User: What chemical problem does this site on a Pseudomonadota polysaccharide pyruvyl transferase domain-containing protein pose for a minibinder?
The target is MEGLYRESRDFLEQYEGQFVKVILFPSTINGYEDFFVRYTDRLIICCREQTSYQKIIAMGYKPDVSVLLTHDMAFDLNVEKYLEKTVPFKDAVNCFRTDNESRDKKYHEDNHDISLTWNGNYWDNICLARNSTRSLISFLQEYKTVNTDRLHIAILGSLLNMHVHFHPNSYYKNEAVFNHSILNMFSKTVFFK
The starting binder is MYSLEELLKRFGAYSEEAVDNIKLYDIALQVFSKDPDDPQLLLQDKETGSWYHVVKGVIRKIR

Computed backbone of the complex, before any changes:
Amino acid sequence: MEGLYRESRDFLEQYEGQFVKVILFPSTINGYEDFFVRYTDRLIICCREQTSYQKIIAMGYKPDVSVLLTHDMAFDLNVEKYLEKTVPFKDAVNCFRTDNESRDKKYHEDNHDISLTWNGNYWDNICLARNSTRSLISFLQEYKTVNTDRLHIAILGSLLNMHVHFHPNSYYKNEAVFNHSILNMFSKTVFFK
Amino acid sequence: MYSLEELLKRFGAYSEEAVDNIKLYDIALQVFSKDPDDPQLLLQDKETGSWYHVVKGVIRKIR
């Protein structure tokens, strides 16, 4: 639905006078146009794909000054630090989202919506973030192919040199990131319209 | 077009440790969070010049 979550907007509106610089890290922007127009002289926005970049420019942000075109930060992950010396022996895994960002809301057999494995707040714990990433890599490495509509599963699968069958989400996010950062870099990742 | 390292250097917020931690928090947020679309923020404090990274409302100093 939107590229800016309510908590981040409420934080910025509450504390906007306290900070010299406010930079939104590489994101996809969907909705919240009135907010972004209001803050054109306060925000620097990093867009991880062309659609968001053009939308933010149309709102009055200046290219290479207050809006920057980037890749998603996850593409910079050095997966070599987390690899296990194993060969994938399982065929394929389904990792489809089951929330409102799912386009079709279809049932998928043997699906692993990995986001459902957490039920706590751990954003202040780097050790949990690291171990969660390592566990995810170990899980994916057992398979030759991943089928997913979760952007960051597709990014990680691409970095792991897997066959990635990447499907759209409910709006332009997945296709835009695929075209911008994946299409010409990861030949084993295919986008399914 | 900017890598995370290039972004942090452009704004004067670079630290080698921060780059690695931000990547790990990004993966954790985007894959394991039930609400993954909340953007991460990079903030410079007006009075001290210190830099902060914000993930899901959790603020952490990086420089």
């Amino acid at each position: 639905m939107e590229g800016l979550y309510r908590e981040s907007r409420d934080f910025l509106e509450q504390y906007e006078g306290q900070f010299v610089k406010v930079i939104l890290f590489p994101s996809t922007i969907n909705g919240y146009e009135d907010f972004f127009v209001r803050y054109t002289d306060r925000l620097i926005i990093c867009c991880r794909e062309q659609t968001s970049y053009q939308k933010i420019i149309a709102m009055g942000y200046k290219p290479d000054v207050s809006v920057l075109l980037t890749h998603d930060m996850a593409f910079d992950l050095n997966v070599e630090k987390y690899l296990e010396k194993t060969v994938p022996f399982k065929d394929a895994v389904n990792c489809f989202r089951t929330d409102n960002e799912s386009r079709d809301k279809k049932y998928h057999e043997d699906n692993h919506d990995i986001s459902l494995t957490w039920n706590g707040n751990y954003w202040d714990n780097i050790c949990l973030a690291r171990n969660s990433t390592r566990s995810l890599i170990s899980f994916l490495q057992e398979y030759k192919t991943v089928n997913t509509d979760r952007l960051h599963i597709a990014i990680l699968g691409s970095l792991l040199n897997m066959h990635v069958h990447f499907h759209p989400n409910s709006y332009y996010k997945n296709e835009a990131v695929f075209n911008h950062s994946i299409l010409n870099m990861f030949s084993k990742t295919v986008f399914f319209k | 077009m900017y890598s995370l390292e290039e972004l942090l250097k452009r704004f004067g917020a670079y630290s080698e440790e921060a780059v690695d931690n931000i990547k790990l928090y990004d993966i954790a947020l985007q894959v394991f969070s039930k609400d993954p679309d909340d953007p991460q923020l990079l903030l410079q404090d007006k009075e001290t010049g210190s830099w902060y990274h914000v993930v899901k409302g959790v603020i952490r100093k990086i420089r």

Reply: The site mixes greasy side chains, charged groups and an exposed strand edge. A binder has to cover the nonpolar surface while finding partners for the polar atoms it buries. Every structure and binding outcome here is computed, not measured.

User: The first mutant carries Asn21→Glu and Ala28→Glu in the binder's second helix. Asn21 touches target Ile126, and Ala28 rests on target Trp123 and Ala129. What happens?

Reply: Predicted binding is stronger, making this the best design so far. Glu21 stays on target Ile126, while Glu28 lies against target Tyr122 and hydrogen-bonds to Ser132. That bond may help, but either mutation could be responsible.

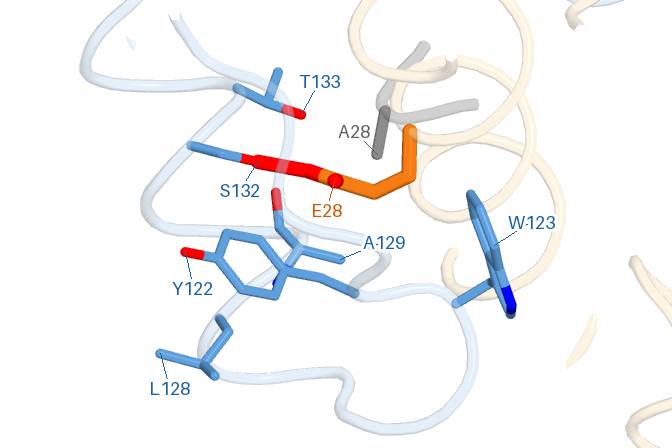
Binder Ala28→Glu near target Tyr122, Trp123, Ala129 and Ser132, with the old side chain gray, the new one orange and target residues blue. The close-ups each come from a single predicted structure, whose polar contacts are dashed; the discussion ignores those that don't recur across predictions.

User: What about Glu28→Ala with Lys34→Glu? Glu28 has those contacts with target Tyr122 and Ser132, and the loop residue Lys34 leans on target Leu116.

Reply: The predicted effect is negative, so neither is kept. Ala28 returns to target Trp123 and Ala129, and Glu34 finds no lasting partner. Both positions give up contacts, and the cost cannot be assigned to just one.

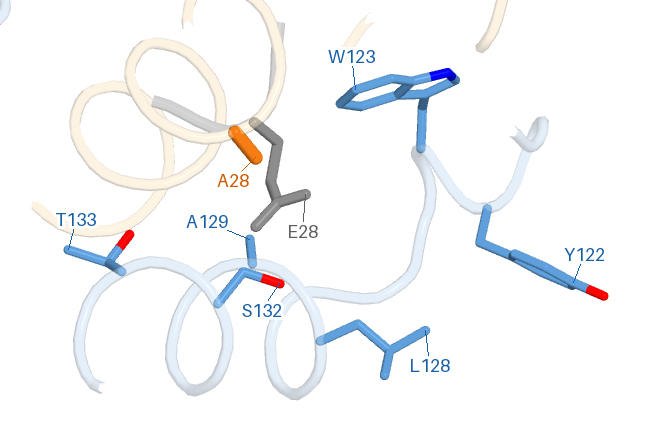
Binder Glu28→Ala beside target Tyr122, Trp123, Ala129 and Ser132.

User: And Glu21→Asp with Pro39→Leu? Glu21 touches target Ile126. Pro39, in a loop, sits against target Tyr5 and Leu24, its backbone hydrogen-bonded to Ser8.

Reply: Predicted binding is about the same, and the best design so far stands. Both replacements keep those contacts, and Leu39 also presses on target Ser8. Binder Glu28 loses its bond to target Ser132, which suggests that bond is not decisive.

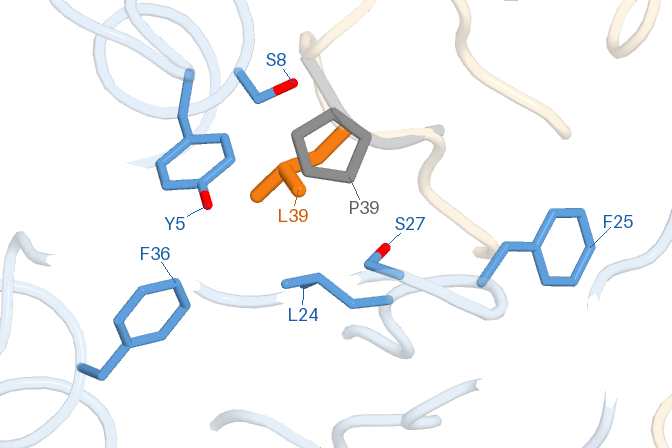
Binder Pro39→Leu among target Tyr5, Ser8 and Leu24.

User: How does Lys23→Ala fare with Glu28→Ala? Lys23, in the second helix, lies along target Asp76 and Leu77 and hydrogen-bonds to the Asp76 backbone. Glu28 meets target Tyr122 and Ser132.

Reply: This pair is predicted to strengthen binding and becomes the best design so far, with Glu21 retained. Ala23 touches target Leu77, and Ala28 touches target Ala129. Elsewhere, binder Tyr2 forms backbone hydrogen bonds with target Leu69 and His71, and binder Leu4 settles against target Asp76. Removing the long lysine may let the binder's N-terminal end seat better, though no mutant tests that mutation alone.

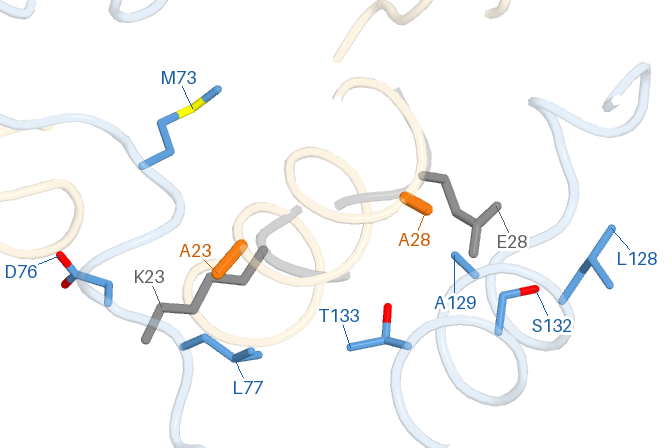
Binder Lys23→Ala and Glu28→Ala with target Asp76, Leu77, Ala129 and Ser132.

User: What do Asp20→Glu and Leu41→Ile do? Asp20, in the second helix, forms a salt bridge with target Lys81. Leu41, on the first strand, contacts target Leu24.

Reply: They are predicted to weaken binding and are dropped. Glu20 keeps the salt bridge and adds a hydrogen bond to target Tyr82. Ile41 touches target Leu12 instead of Leu24, and binder His53 loses target Phe25. Isoleucine branches closer to the backbone and may fit this spot less well.

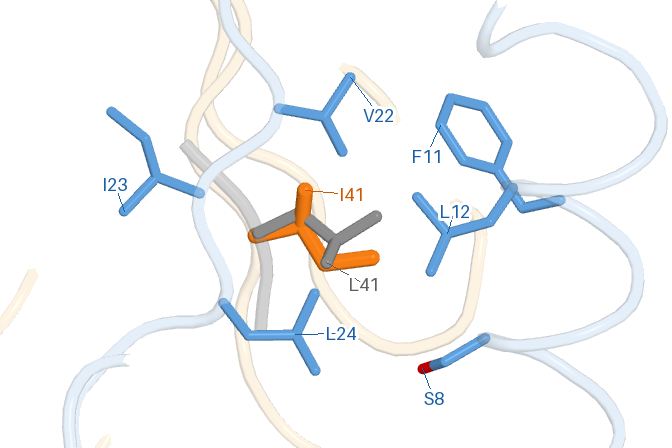
Binder Leu41→Ile near target Leu12, Val22 and Leu24.

User: Consider Tyr25→Phe and Phe32→Leu in the second helix. Tyr25 lies against target Trp123, Asn125, Ile126 and Ala129, and Phe32 against target Ile114, Trp118, Ser132 and Leu136.

Reply: The predicted effect is neutral, so neither is adopted. Phe25 keeps the tyrosine's partners and adds target Asp124, suggesting the hydroxyl matters little. The smaller Leu32 holds target Trp118 and Ser132 but no longer reaches Ile114 or Leu136. Either that loss is tolerated or the mutations offset each other.

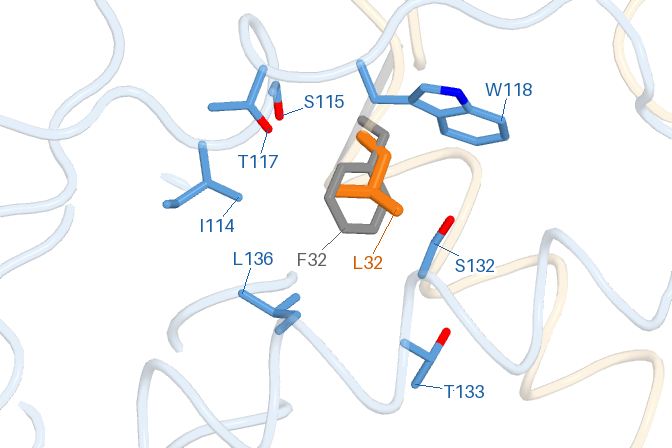
Binder Phe32→Leu among target Ile114, Trp118, Ser132 and Leu136.

User: What of Val19→Tyr with Asp38→Trp? Val19, in the second helix, touches target Asp76, and the loop residue Asp38 touches target Tyr5.

Reply: Predicted binding hardly moves, and both are left out. Tyr19 adds a hydrogen bond to target Asp76, while Trp38 trades target Tyr5 for Glu7. These large rings meet acidic residues, which probably offer little nonpolar surface to bury.

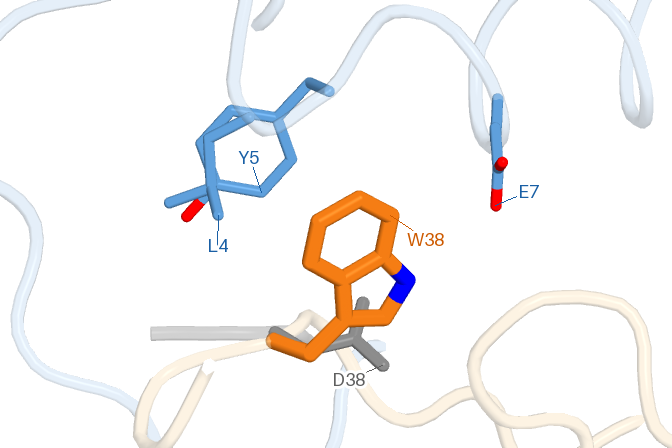
Binder Asp38→Trp beside target Leu4, Tyr5 and Glu7.

User: And Gln30→Glu with Lys34→Glu? Gln30, in the second helix, rests on target His152. Lys34 now only grazes target Asp99, Ser115, Leu116 and Asn119.

Reply: There is no clear change in predicted binding, so the best design so far remains. Glu30 keeps target His152 and gains a salt bridge with Arg150 and a backbone hydrogen bond to Ser115. Glu34 just brushes target Asn119. The new bridge may only repay the cost of stripping water from its charges.

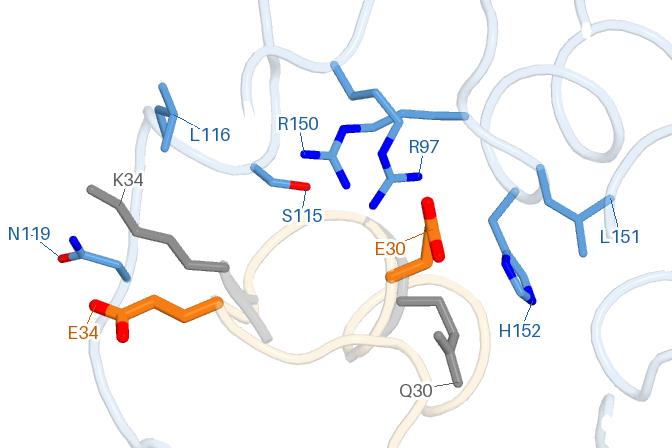
Binder Gln30→Glu and Lys34→Glu near target Ser115, Asn119, Arg150 and His152.

User: How about Phe11→His and Leu42→Lys? Phe11, in the first helix, nestles against target Ile23, Ile44 and Leu68. Leu42, on the first strand, pairs its backbone with target Ile23 and covers Ile23 and Phe25.

Reply: Predicted binding is weaker, and the mutant is set aside. His11 loses target Leu68. Lys42 keeps the backbone pairing and target Phe25 but stops covering Ile23, and binder Tyr2 loses several contacts. Both mutations bring polar groups onto a greasy patch, a likely cost.

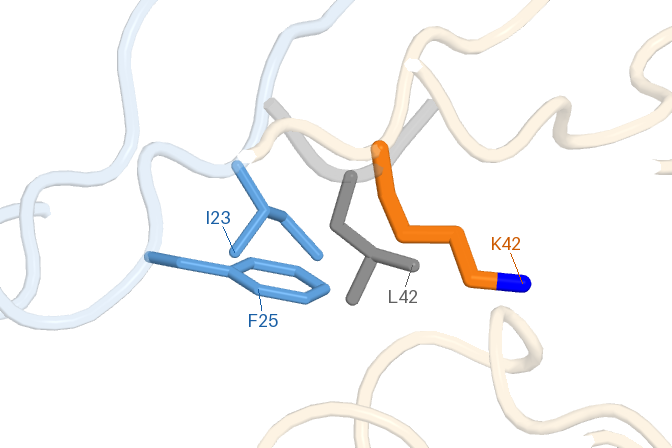
Binder Leu42→Lys with target Ile23 and Phe25.

User: What follows from the loop mutations Ser33→Thr and Gln40→Arg? Ser33 touches target Trp123. Gln40 pairs its backbone with target Phe25 and lies against Phe25 and Met73.

Reply: Predicted binding is much weaker, so neither is carried forward. Thr33 makes only glancing contact with target Trp123 and Ser115. Arg40 keeps the glutamine's contacts and hydrogen-bonds to the backbone of target Pro26, but comes close to Arg48. Repulsion between the arginines is a plausible cause, although Thr33 may contribute.

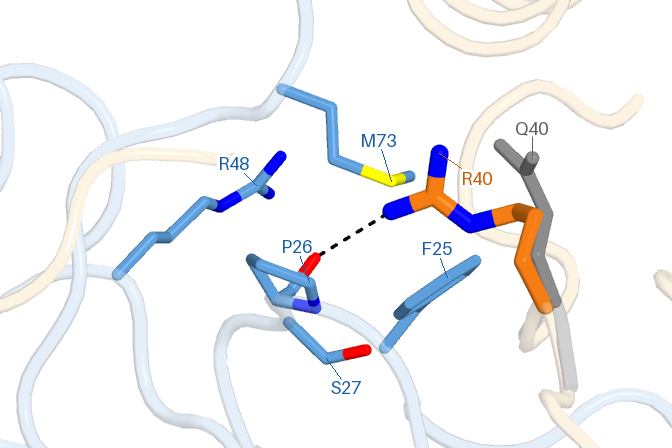
Binder Gln40→Arg among target Phe25, Pro26, Arg48 and Met73.

User: Take Leu7→Tyr with Asp20→Tyr. Leu7, in the first helix, contacts target Phe25, Pro26 and Cys46, and Asp20 has its salt bridge to target Lys81.

Reply: The predicted effect is negative, and the pair is discarded. Tyr7 keeps the leucine's partners and adds target Thr70, while Tyr20 swaps the bridge for a hydrogen bond to target Tyr82. Binder Met1 loses target Thr70 and binder Arg10 loses target Leu68, so the ring at position 7 may crowd its neighbors.

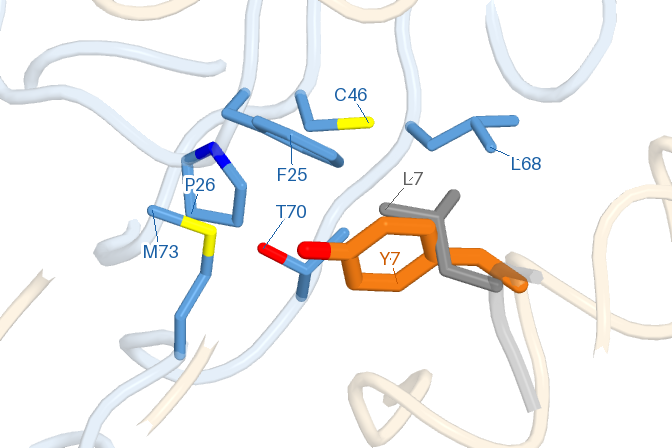
Binder Leu7→Tyr near target Phe25, Pro26, Cys46 and Thr70.

User: What about Phe11→Tyr and Gln44→Trp? Phe11 sits on target Ile23, Ile44 and Leu68. Gln44, on the first strand, pairs its backbone with target Val20 and Lys21 and also leans on Lys21.

Reply: These mutations are predicted to weaken binding and are not kept. Tyr11 retains the same partners, but Trp44 loses target Lys21 altogether, holding only the bond to Val20. Frayed strand pairing could explain this, as could a hydroxyl among nonpolar side chains.

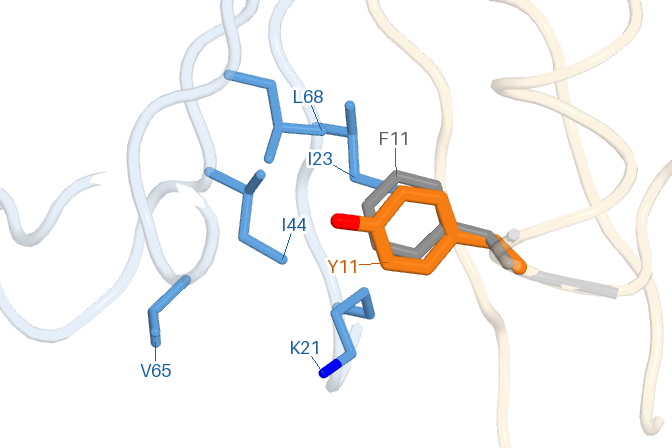
Binder Phe11→Tyr among target Ile23, Ile44 and Leu68.

User: How does Asp20→Glu do alongside Lys34→Glu? Asp20 bridges to target Lys81, and Lys34 skims the target around Leu116.

Reply: Predicted binding is essentially unchanged, so the best design so far holds. Glu20 again reaches target Lys81 and Tyr82, and Glu34 has no steady contact. Since Glu20 seems tolerated here, Leu41→Ile is the likelier cause of the earlier decline.

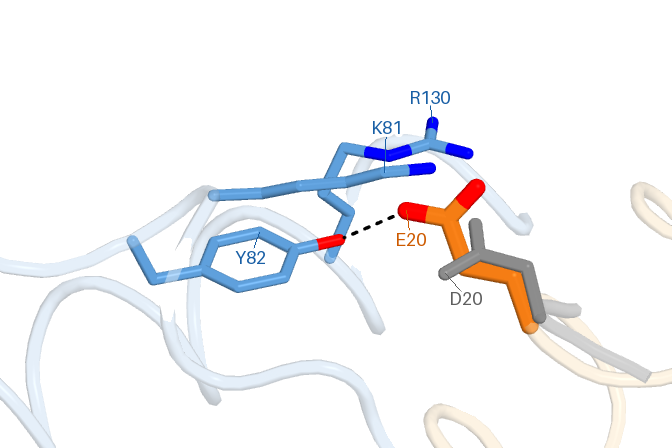
Binder Asp20→Glu with target Lys81, Tyr82 and Arg130.

User: And Gln30→Glu with His53→Asn? Gln30 touches target His152, and His53, on the second strand, touches target Phe25.

Reply: The predicted effect is negligible, and neither is taken up. Glu30 again forms a salt bridge with target Arg150, while Asn53 largely lets go of target Phe25. Both contacts seem minor, unless gain and loss cancel.

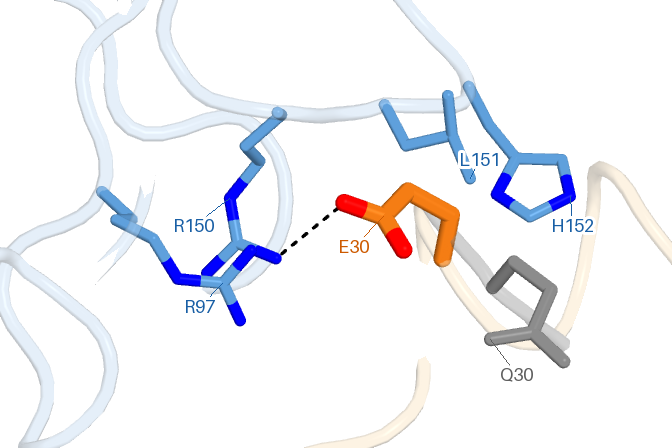
Binder Gln30→Glu beside target Arg150 and His152.

User: What do Asp20→Asn and Val58→Phe do? Asp20 pairs with target Lys81, and Val58, on the third strand, touches target Asp124.

Reply: Predicted binding stays about level, and these are not retained either. Asn20 gives up the salt bridge, while Phe58 adds contact with target Trp123. The bridge therefore looks dispensable, though the new ring may compensate.

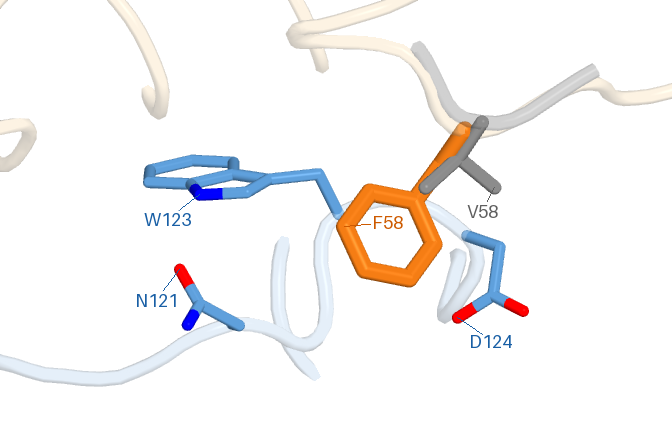
Binder Val58→Phe near target Trp123 and Asp124.

User: Which design is best overall, and what does this target want?

Reply: It is the one carrying Asn21→Glu and Lys23→Ala, with position 28 back at alanine. Its interface is modelled with confidence, and its predicted binding is much stronger than the starting design's.
Its sequence is MYSLEELLKRFGAYSEEAVDEIALYDIALQVFSKDPDDPQLLLQDKETGSWYHVVKGVIRKIR

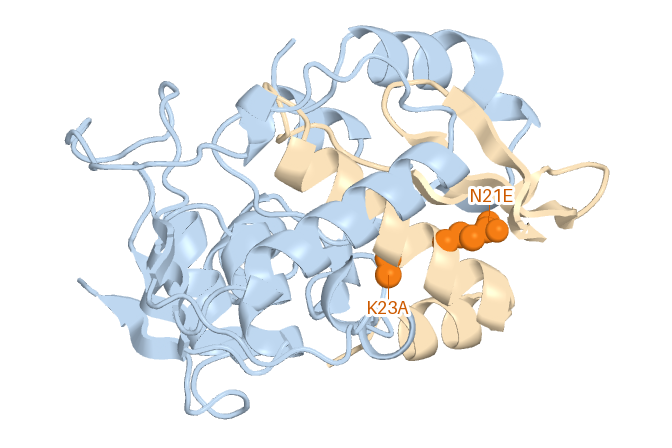
The final complex, with the target pale blue, the binder pale orange and side chains that differ from the start as orange spheres.

The predictions favor nonpolar binder side chains at Leu7, Phe11, Leu41 and Leu42, covering target Ile23, Leu24, Phe25 and Leu68. They also favor intact backbone pairing of binder Gln40, Leu42 and Gln44 with the target's strand edge, and of binder Tyr2 with target Leu69 and His71.

In the binder's second helix, they favor glutamate at 21, a small residue at 23, a ring at 25 against target Trp123, and greasy side chains at 31 and 32 near target Ile114 and Leu136. Extra polar contacts from binder positions 19, 20 and 30 bring no evident gain.

Because the mutations come in pairs, the warnings are inferences. Above all, the predictions argue against a positive charge at binder position 40, near target Arg48. They also disfavor polar groups at binder positions 11 and 42, bulky rings at 7 and 44, and isoleucine at 41.